# Reading the interface between a minibinder and an archaeal ferredoxin

A phenylalanine on a loop marked the binding site of this target, a 4Fe-4S ferredoxin-type domain-containing protein from Euryarchaeota. Beside it lay strands bearing both hydrophobic and charged side chains.

Target sequence: MYAKDSLMSEKDGYVVVFGCKRCGKCKDICPVGAIYEENELAKIDPKKCNLCMKCIDECTNRSIIYME

Starting 82-residue minibinder: RTIKDVFKDFLEDVIDDVGSEEAKEIIRDILREVEKMPSISKKDVVAIIQKLVEKVQDNPEALDIIKDKFIKVWEIIKELDS

That residue, target Phe18, met the binder's Ile49 and Val53 from helix 3 and Lys67 and Phe70 from helix 4. All structures and effects on binding here were computed rather than measured, reflecting how a predicted interface was judged. Each mutant carried replacements in the current lead, the best binder design up to that point.

Mutant 1. Val53Ala shortened a helix 3 residue resting on target Phe18, and Gln57Asn shortened a loop residue against target Leu41. Built from the starting design, this mutant was predicted to be the stronger binder and became the current lead. Ala53 still met Phe18, while Asn57 kept Leu41, reached target Gly19 and hydrogen-bonded to the backbone of target Cys20. Binder Trp74 also bonded to the backbone of target Glu68. The shorter amide may have suited the target loop, though neither replacement was tested alone.

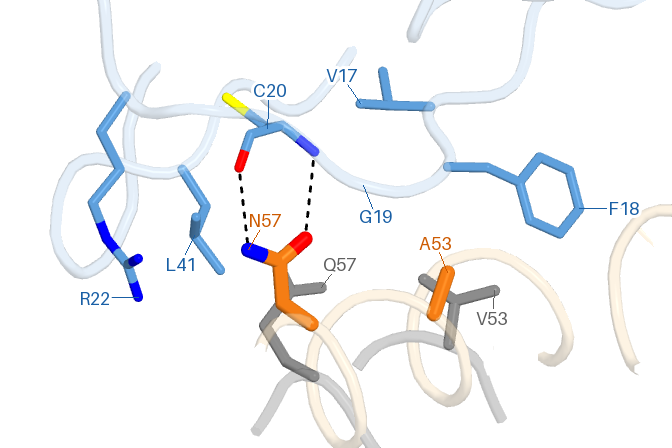
Gln57Asn and Val53Ala near target Phe18, Cys20 and Leu41, with old side chains gray, new ones orange and target residues blue. The close-ups each come from a single predicted structure, whose polar contacts are dashed; the text goes by what most predictions agree on, which may be fewer bonds.

Mutant 2. Lys8Ile changed a helix 1 residue with no lasting target contact, and Gln50Asn a helix 3 residue that grazed target Val15, Val16 and Val17. The mutant was predicted to bind about as strongly and was not kept. Asn50 lay against Val16 and hydrogen-bonded to the Val17 backbone, but these gains brought no clear benefit.

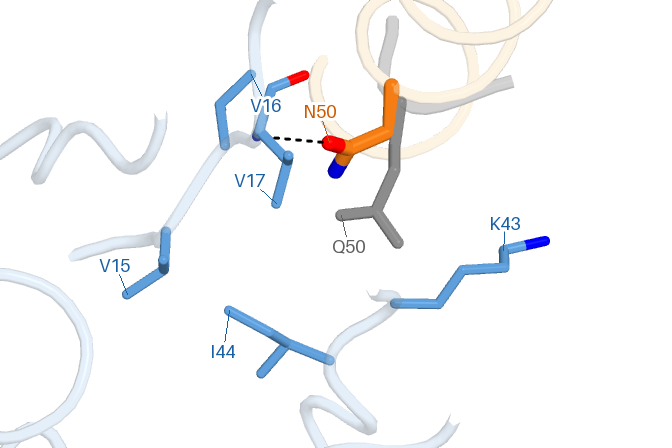
Gln50Asn beside target Val15, Val16 and Val17.

Mutant 3. Asn57Glu replaced the amide bonded to target Cys20, and Trp74Phe shrank a helix 4 ring that met target Tyr14, Met67 and the Glu68 backbone. The complex was expected to form far less readily, so the current lead stood. No reliable binding arrangement emerged. Both replacements removed side-chain hydrogen-bond donors, and either loss could have mattered.

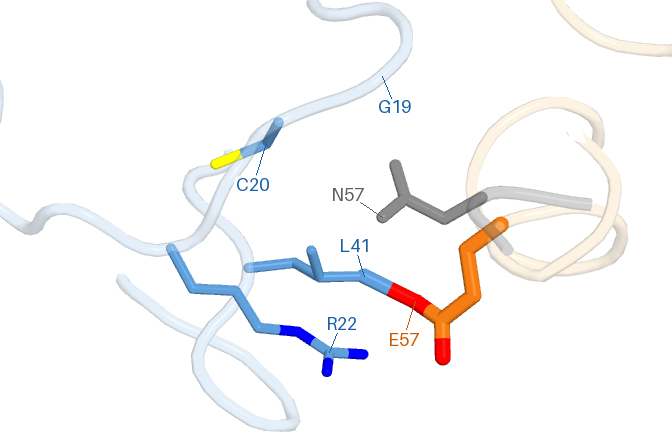
Asn57Glu beside target Gly19, Cys20, Arg22 and Leu41.

Mutant 4. Leu63Ile reshaped a helix 4 residue lying against target Gly19. In the predictions it ranked above the current lead, and it was carried forward. Ile63 touched target Phe18 as well as Gly19, while binder Ile49 reached target Val16 and binder Ile66 reached Phe18. Moving the side-chain branch nearer the backbone probably improved the fit around the ring.

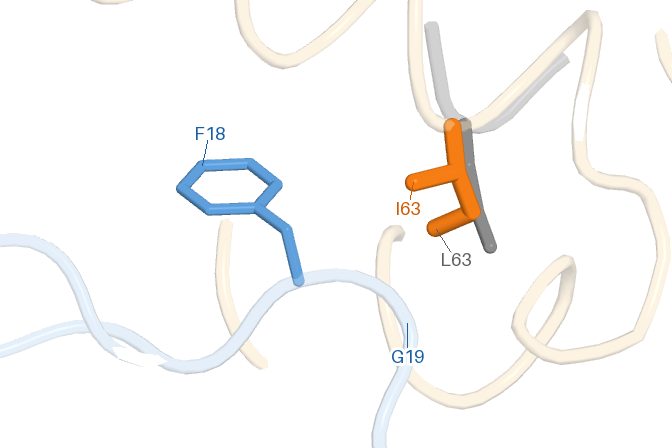
Leu63Ile beside target Phe18 and Gly19.

Mutant 5. Asn57Gln lengthened the amide bonded to the backbone of target Gly19 and Cys20. Ile66Val and Lys67Ile changed helix 4 neighbors of target Phe18, the lysine also touching target Ile65. The mutant was predicted to bind far less strongly and was dropped. It could not be placed reliably on the target. Since the starting design had accommodated Gln57, the helix 4 replacements may have shared the blame.

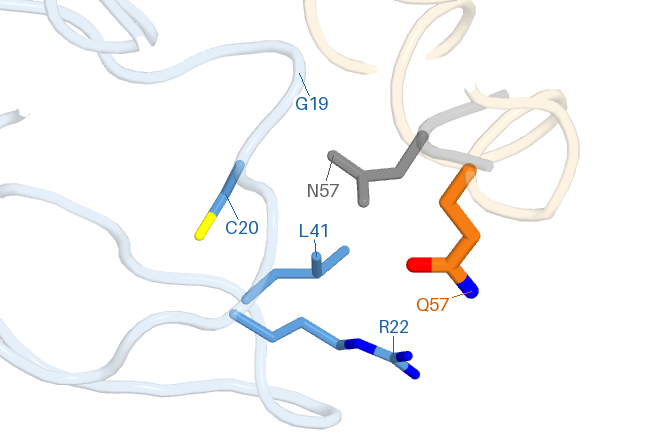
Asn57Gln near target Gly19, Cys20 and Leu41.

Mutant 6. Ile63His put a polar ring where isoleucine had met target Phe18 and Gly19. This mutant was modelled as the weaker binder, and Ile63 stayed. His63 touched both residues and hydrogen-bonded to their backbones, but binder Ile49 left target Val16 and binder Gln50 lost its bond to the target Val17 backbone. The new bonds apparently did not repay a poorer fit along the strand.

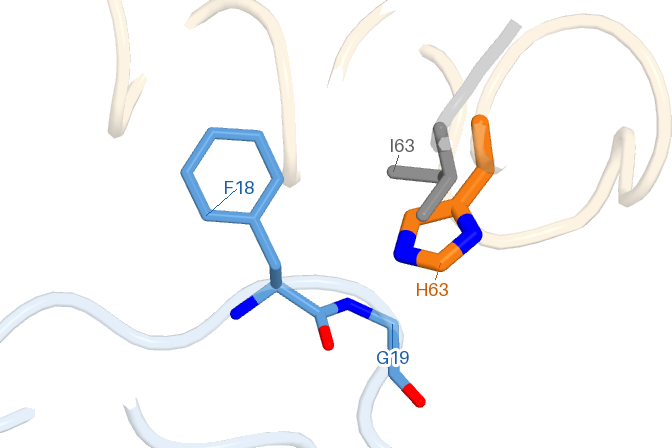
Ile63His beside target Phe18 and Gly19.

Mutant 7. Ile66Glu put a charge at a position touching target Phe18, and Ile71Tyr enlarged a helix 4 residue against target Ile65 and Met67. The complex was expected to form less readily, and neither was kept. The binder shifted: Glu66 had no stable partner, Tyr71 traded Met67 for a bond to the target Tyr66 backbone, and binder Glu54 lost its salt bridge to target Lys43. The cost of burying a carboxylate, or tyrosine's bulk, could have driven the shift.

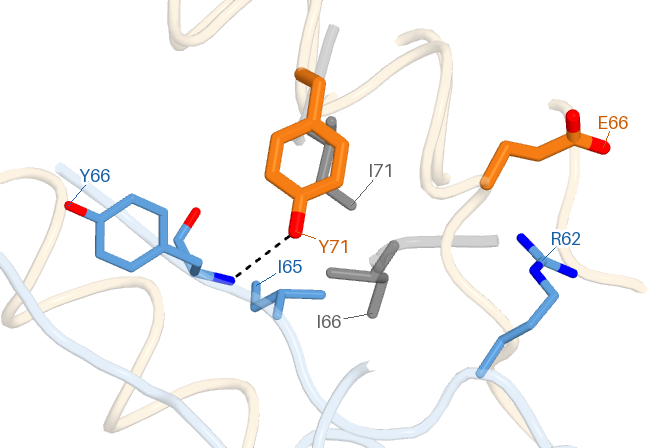
Ile71Tyr and Ile66Glu with target Arg62, Ile65 and Tyr66, the old binder overlaid on the new pose.

Mutant 8. Lys42Arg changed a helix 3 residue that brushed target Tyr14, and Trp74Arg replaced the ring meeting target Tyr14, Met67 and Glu68. The mutant was computed to rank below the current lead and was set aside. Both arginines touched Met67, but Arg74 gave up Tyr14 and bonded to the backbone of target Tyr66 instead of Glu68. A flexible, charged chain was probably a poor substitute for the broad indole.

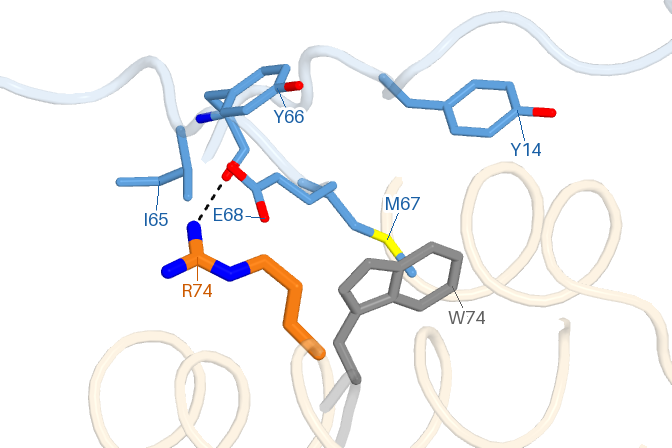
Trp74Arg among target Tyr14, Tyr66, Met67 and Glu68.

Mutant 9. Lys43Glu and Lys51Asp reversed charges on helix 3, where the first lysine skimmed target Tyr14 and the second had no regular partner. Lys67Arg changed a residue against target Phe18 and Ile65. The mutant was the stronger predicted binder and became the current lead. The replaced positions kept their contacts, but binder Gln50 switched its backbone bond from target Val17 to Ile44, and binder Glu54 bonded to target Asn39. No single replacement could be credited.

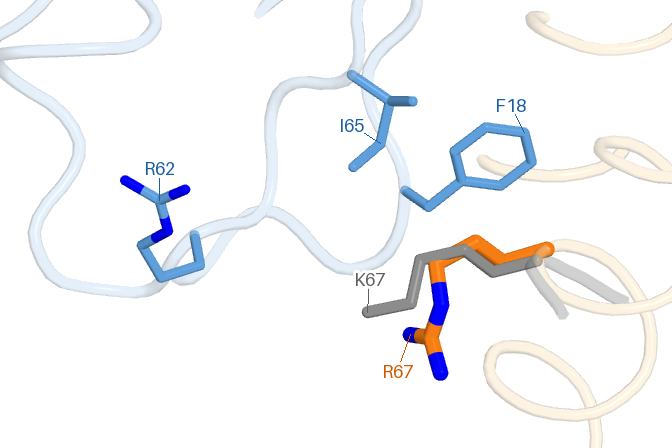
Lys67Arg near target Phe18, Arg62 and Ile65.

Mutant 10. Arg1Ser at the amino terminus and Ala47Asn in helix 3 replaced residues without consistent target contacts. The mutant was predicted to bind more strongly, and both were kept. Asn47 and binder Glu43 now met target Pro46, while binder Lys42 and Val46 settled against target Tyr14 and Val16, respectively. Ser1 remained unengaged, making a wider helix 3 footprint the likelier explanation.

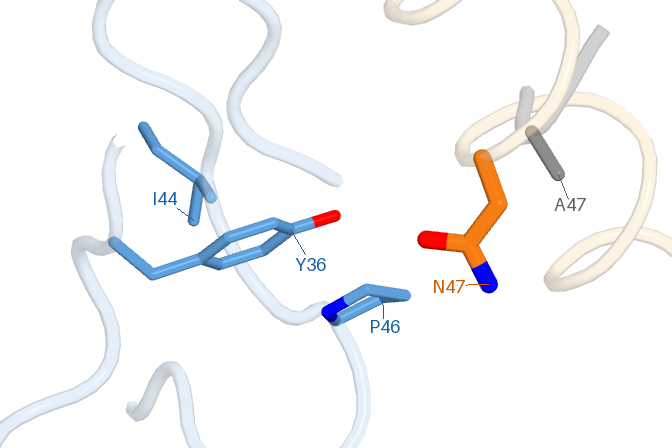
Ala47Asn near target Tyr36, Ile44 and Pro46.

Mutant 11. Ile66Leu altered a neighbor of target Phe18, and Asp81Pro a tail residue outside the interface. The complex was expected to form about as readily, leaving the current lead unchanged. Leu66 still met Phe18, although some helix 3 contacts lapsed. Position 66 seemed to tolerate another hydrophobic side chain of equal size.

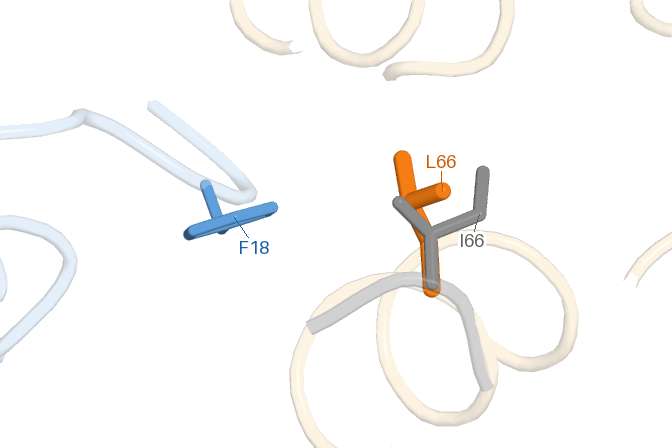
Ile66Leu beside target Phe18.

Mutant 12. Glu25Asp in helix 2 was paired with Asp81Pro, and neither old residue engaged the target. The predictions placed this mutant alongside the current lead, which was retained. The new residues also stayed out of the interface, presumably explaining the lack of effect.

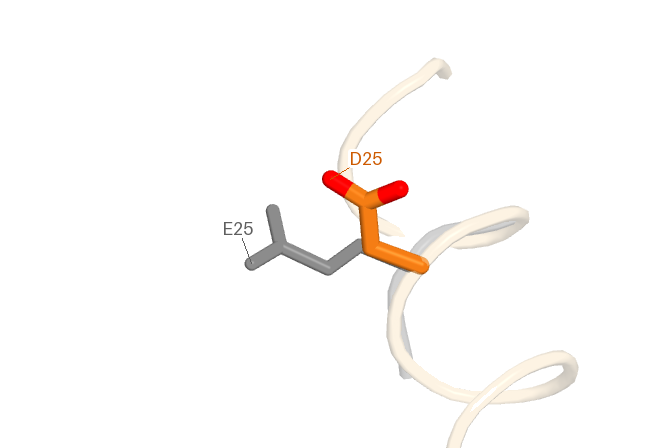
Glu25Asp, with no target residue near enough to draw.

Mutant 13. Val6Ala in helix 1 and Asp81Pro, both off the interface, accompanied Glu54Ala in helix 3. Glu54 had touched target Leu41, bonded to Asn39 and formed a salt bridge with target Lys43, but sat near target Glu38. The mutant was modelled as the stronger binder and became the current lead. Ala54 only grazed Leu41 and Lys43. Relief of repulsion from Glu38 may have outweighed the lost bonds, though the other replacements could have contributed.

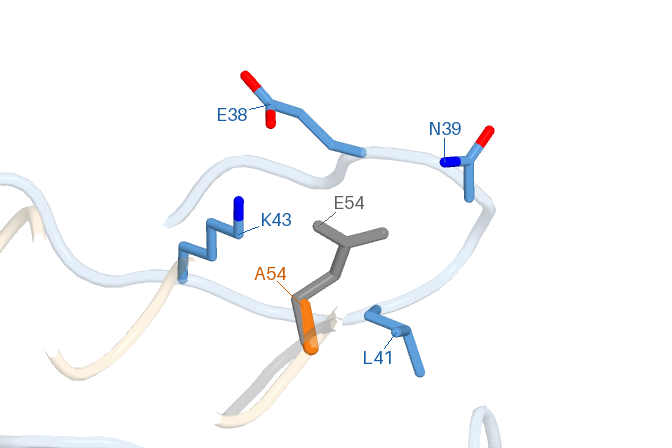
Glu54Ala near target Glu38, Asn39, Leu41 and Lys43.

Mutant 14. Val46Trp, Gln50Trp and Arg67Trp introduced large rings. Val46 had met target Tyr14, Val16 and Pro46, Gln50 had bonded to the backbones of target Val17 and Ile44, and Arg67 had leaned on target Phe18. The mutant was predicted to bind far less strongly and was discarded. Its position on the target was uncertain, plausibly because the closely fitted surfaces lacked room for so much bulk.

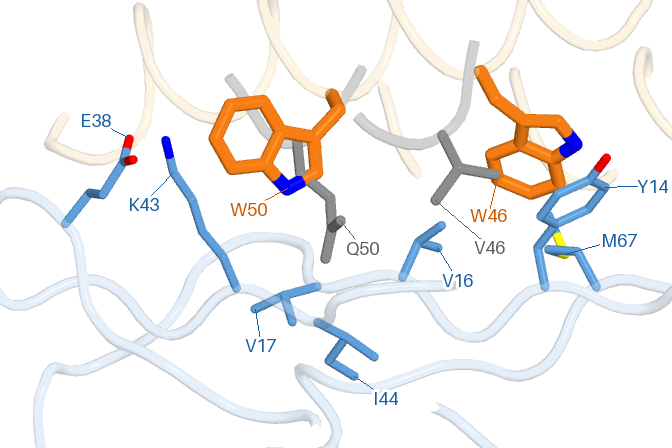
Gln50Trp and Val46Trp near target Tyr14, Val16, Val17 and Ile44.

Mutant 15. Lys42Leu, Gln50Arg and Asp51Tyr all changed helix 3. Lys42 had touched target Tyr14, Gln50 had bridged the target Val17 and Ile44 backbones, and Asp51, though near target Glu38, by now paired with target Lys43. The complex was expected to form less readily, so the current lead stood. Arg50 bonded to the target Val15 backbone instead, Tyr51 disengaged and Leu42 merely brushed Tyr14. Losing the glutamine's bonds and the salt bridge probably contributed.

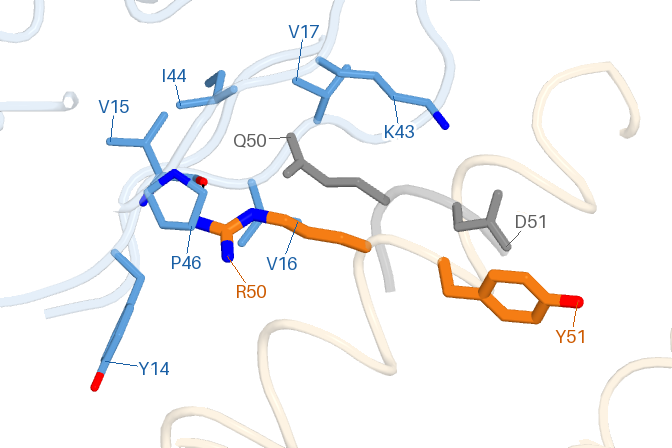
Gln50Arg and Asp51Tyr near target Val15, Val17, Lys43 and Ile44.

Mutant 16. Glu43Met replaced a residue against target Tyr14 and Pro46, while Ala53Gln and Ile66Val changed neighbors of target Phe18. The mutant was computed to rank below the current lead and was dropped. Met43 met target Pro46 and Lys47, Val66 kept Phe18, and Gln53 added a bond to the target Gly19 backbone. However, binder Val46 and Gln50 left target Val16, suggesting that the longer Gln53 may have nudged helix 3 off the strand.

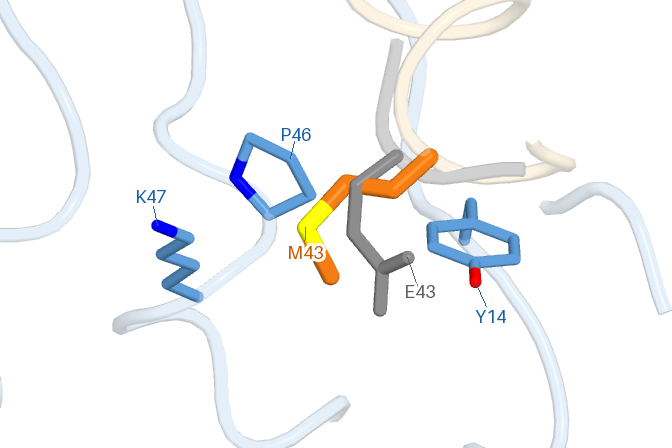
Glu43Met near target Tyr14, Pro46 and Lys47.

Mutant 17. Ala53Met and Ile66Trp enlarged residues touching target Phe18, and Asn57Val removed the amide bonded to target Cys20. This mutant was predicted to be much the weaker binder and was not kept. Met53 still met Phe18, but Trp66 and binder Ile63 did not. Val57 touched target Gly19 and Leu41 without the hydrogen bond. Crowding and the missing bond were both plausible causes.

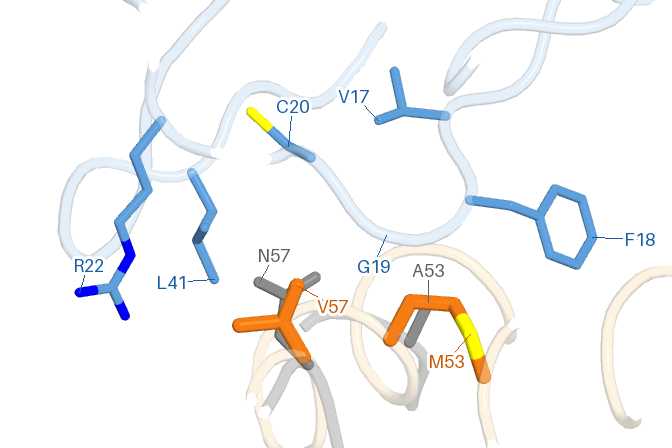
Asn57Val and Ala53Met near target Phe18, Gly19, Cys20 and Leu41.

Mutant 18. Lys42Trp changed a residue against target Tyr14, and Ile71Met one against target Ile65 and Met67. The mutant was predicted to bind about as strongly, so the current lead remained. Trp42 added a contact with target Lys4 while Met71 lost Met67, changes that may have offset each other.

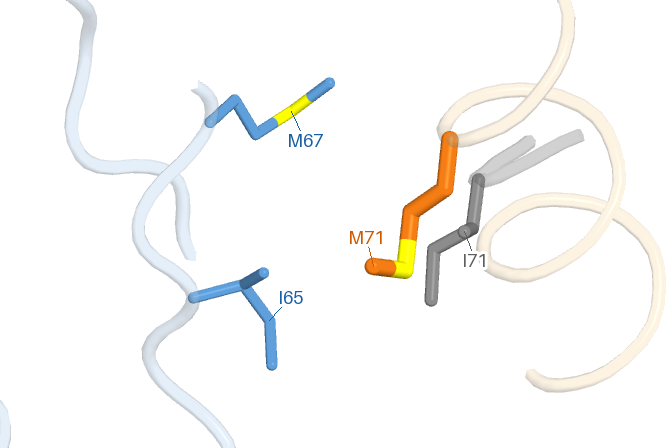
Ile71Met beside target Ile65 and Met67.

The best design overall was mutant 13, whose confidently predicted interface ranked far above that of the start. It carried Arg1Ser, Val6Ala, Lys43Glu, Ala47Asn, Lys51Asp, Val53Ala, Glu54Ala, Gln57Asn, Leu63Ile, Lys67Arg and Asp81Pro.

Final sequence: STIKDAFKDFLEDVIDDVGSEEAKEIIRDILREVEKMPSISKEDVVNIIQDLAAKVNDNPEAIDIIRDKFIKVWEIIKELPS

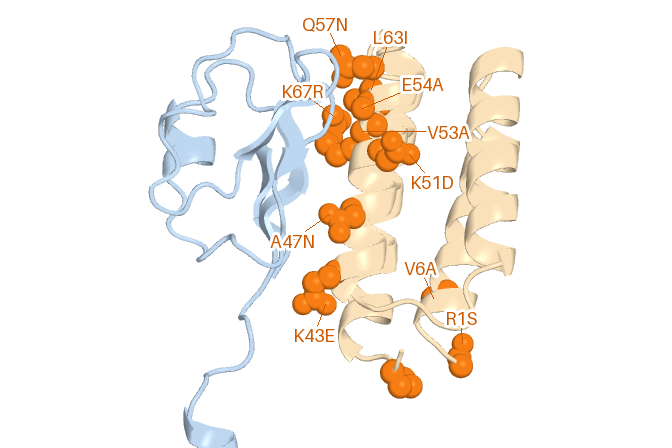
The final complex, with the target pale blue, the binder pale orange and side chains that differ from the start as orange spheres.

The predictions favored a snug, largely hydrophobic cradle for target Phe18, built from binder Ile49, Ala53, Ile63, Ile66, Arg67 and Phe70. The cleanest evidence came at position 63, where isoleucine outranked leucine and histidine in single replacements. Evidence from combined replacements pointed to a small residue at 53 and isoleucine or leucine at 66.

Around that center, the favored designs hydrogen-bonded to the target's backbone: binder Asn57 to Cys20, Gln50 to Val17 and Ile44, and Trp74 to Glu68. Trp74 also covered target Tyr14 and Met67, while binder Glu43, Val46 and Asn47 extended the interface to target Pro46.

The predictions disfavored mutants that added bulk at binder positions 46, 50, 53 or 66, put a charge at 66, or gave up Asn57 or Trp74. They also suggested avoiding an acid at 54, close to target Glu38. Extra hydrogen bonds did not by themselves improve a prediction when the surrounding fit suffered.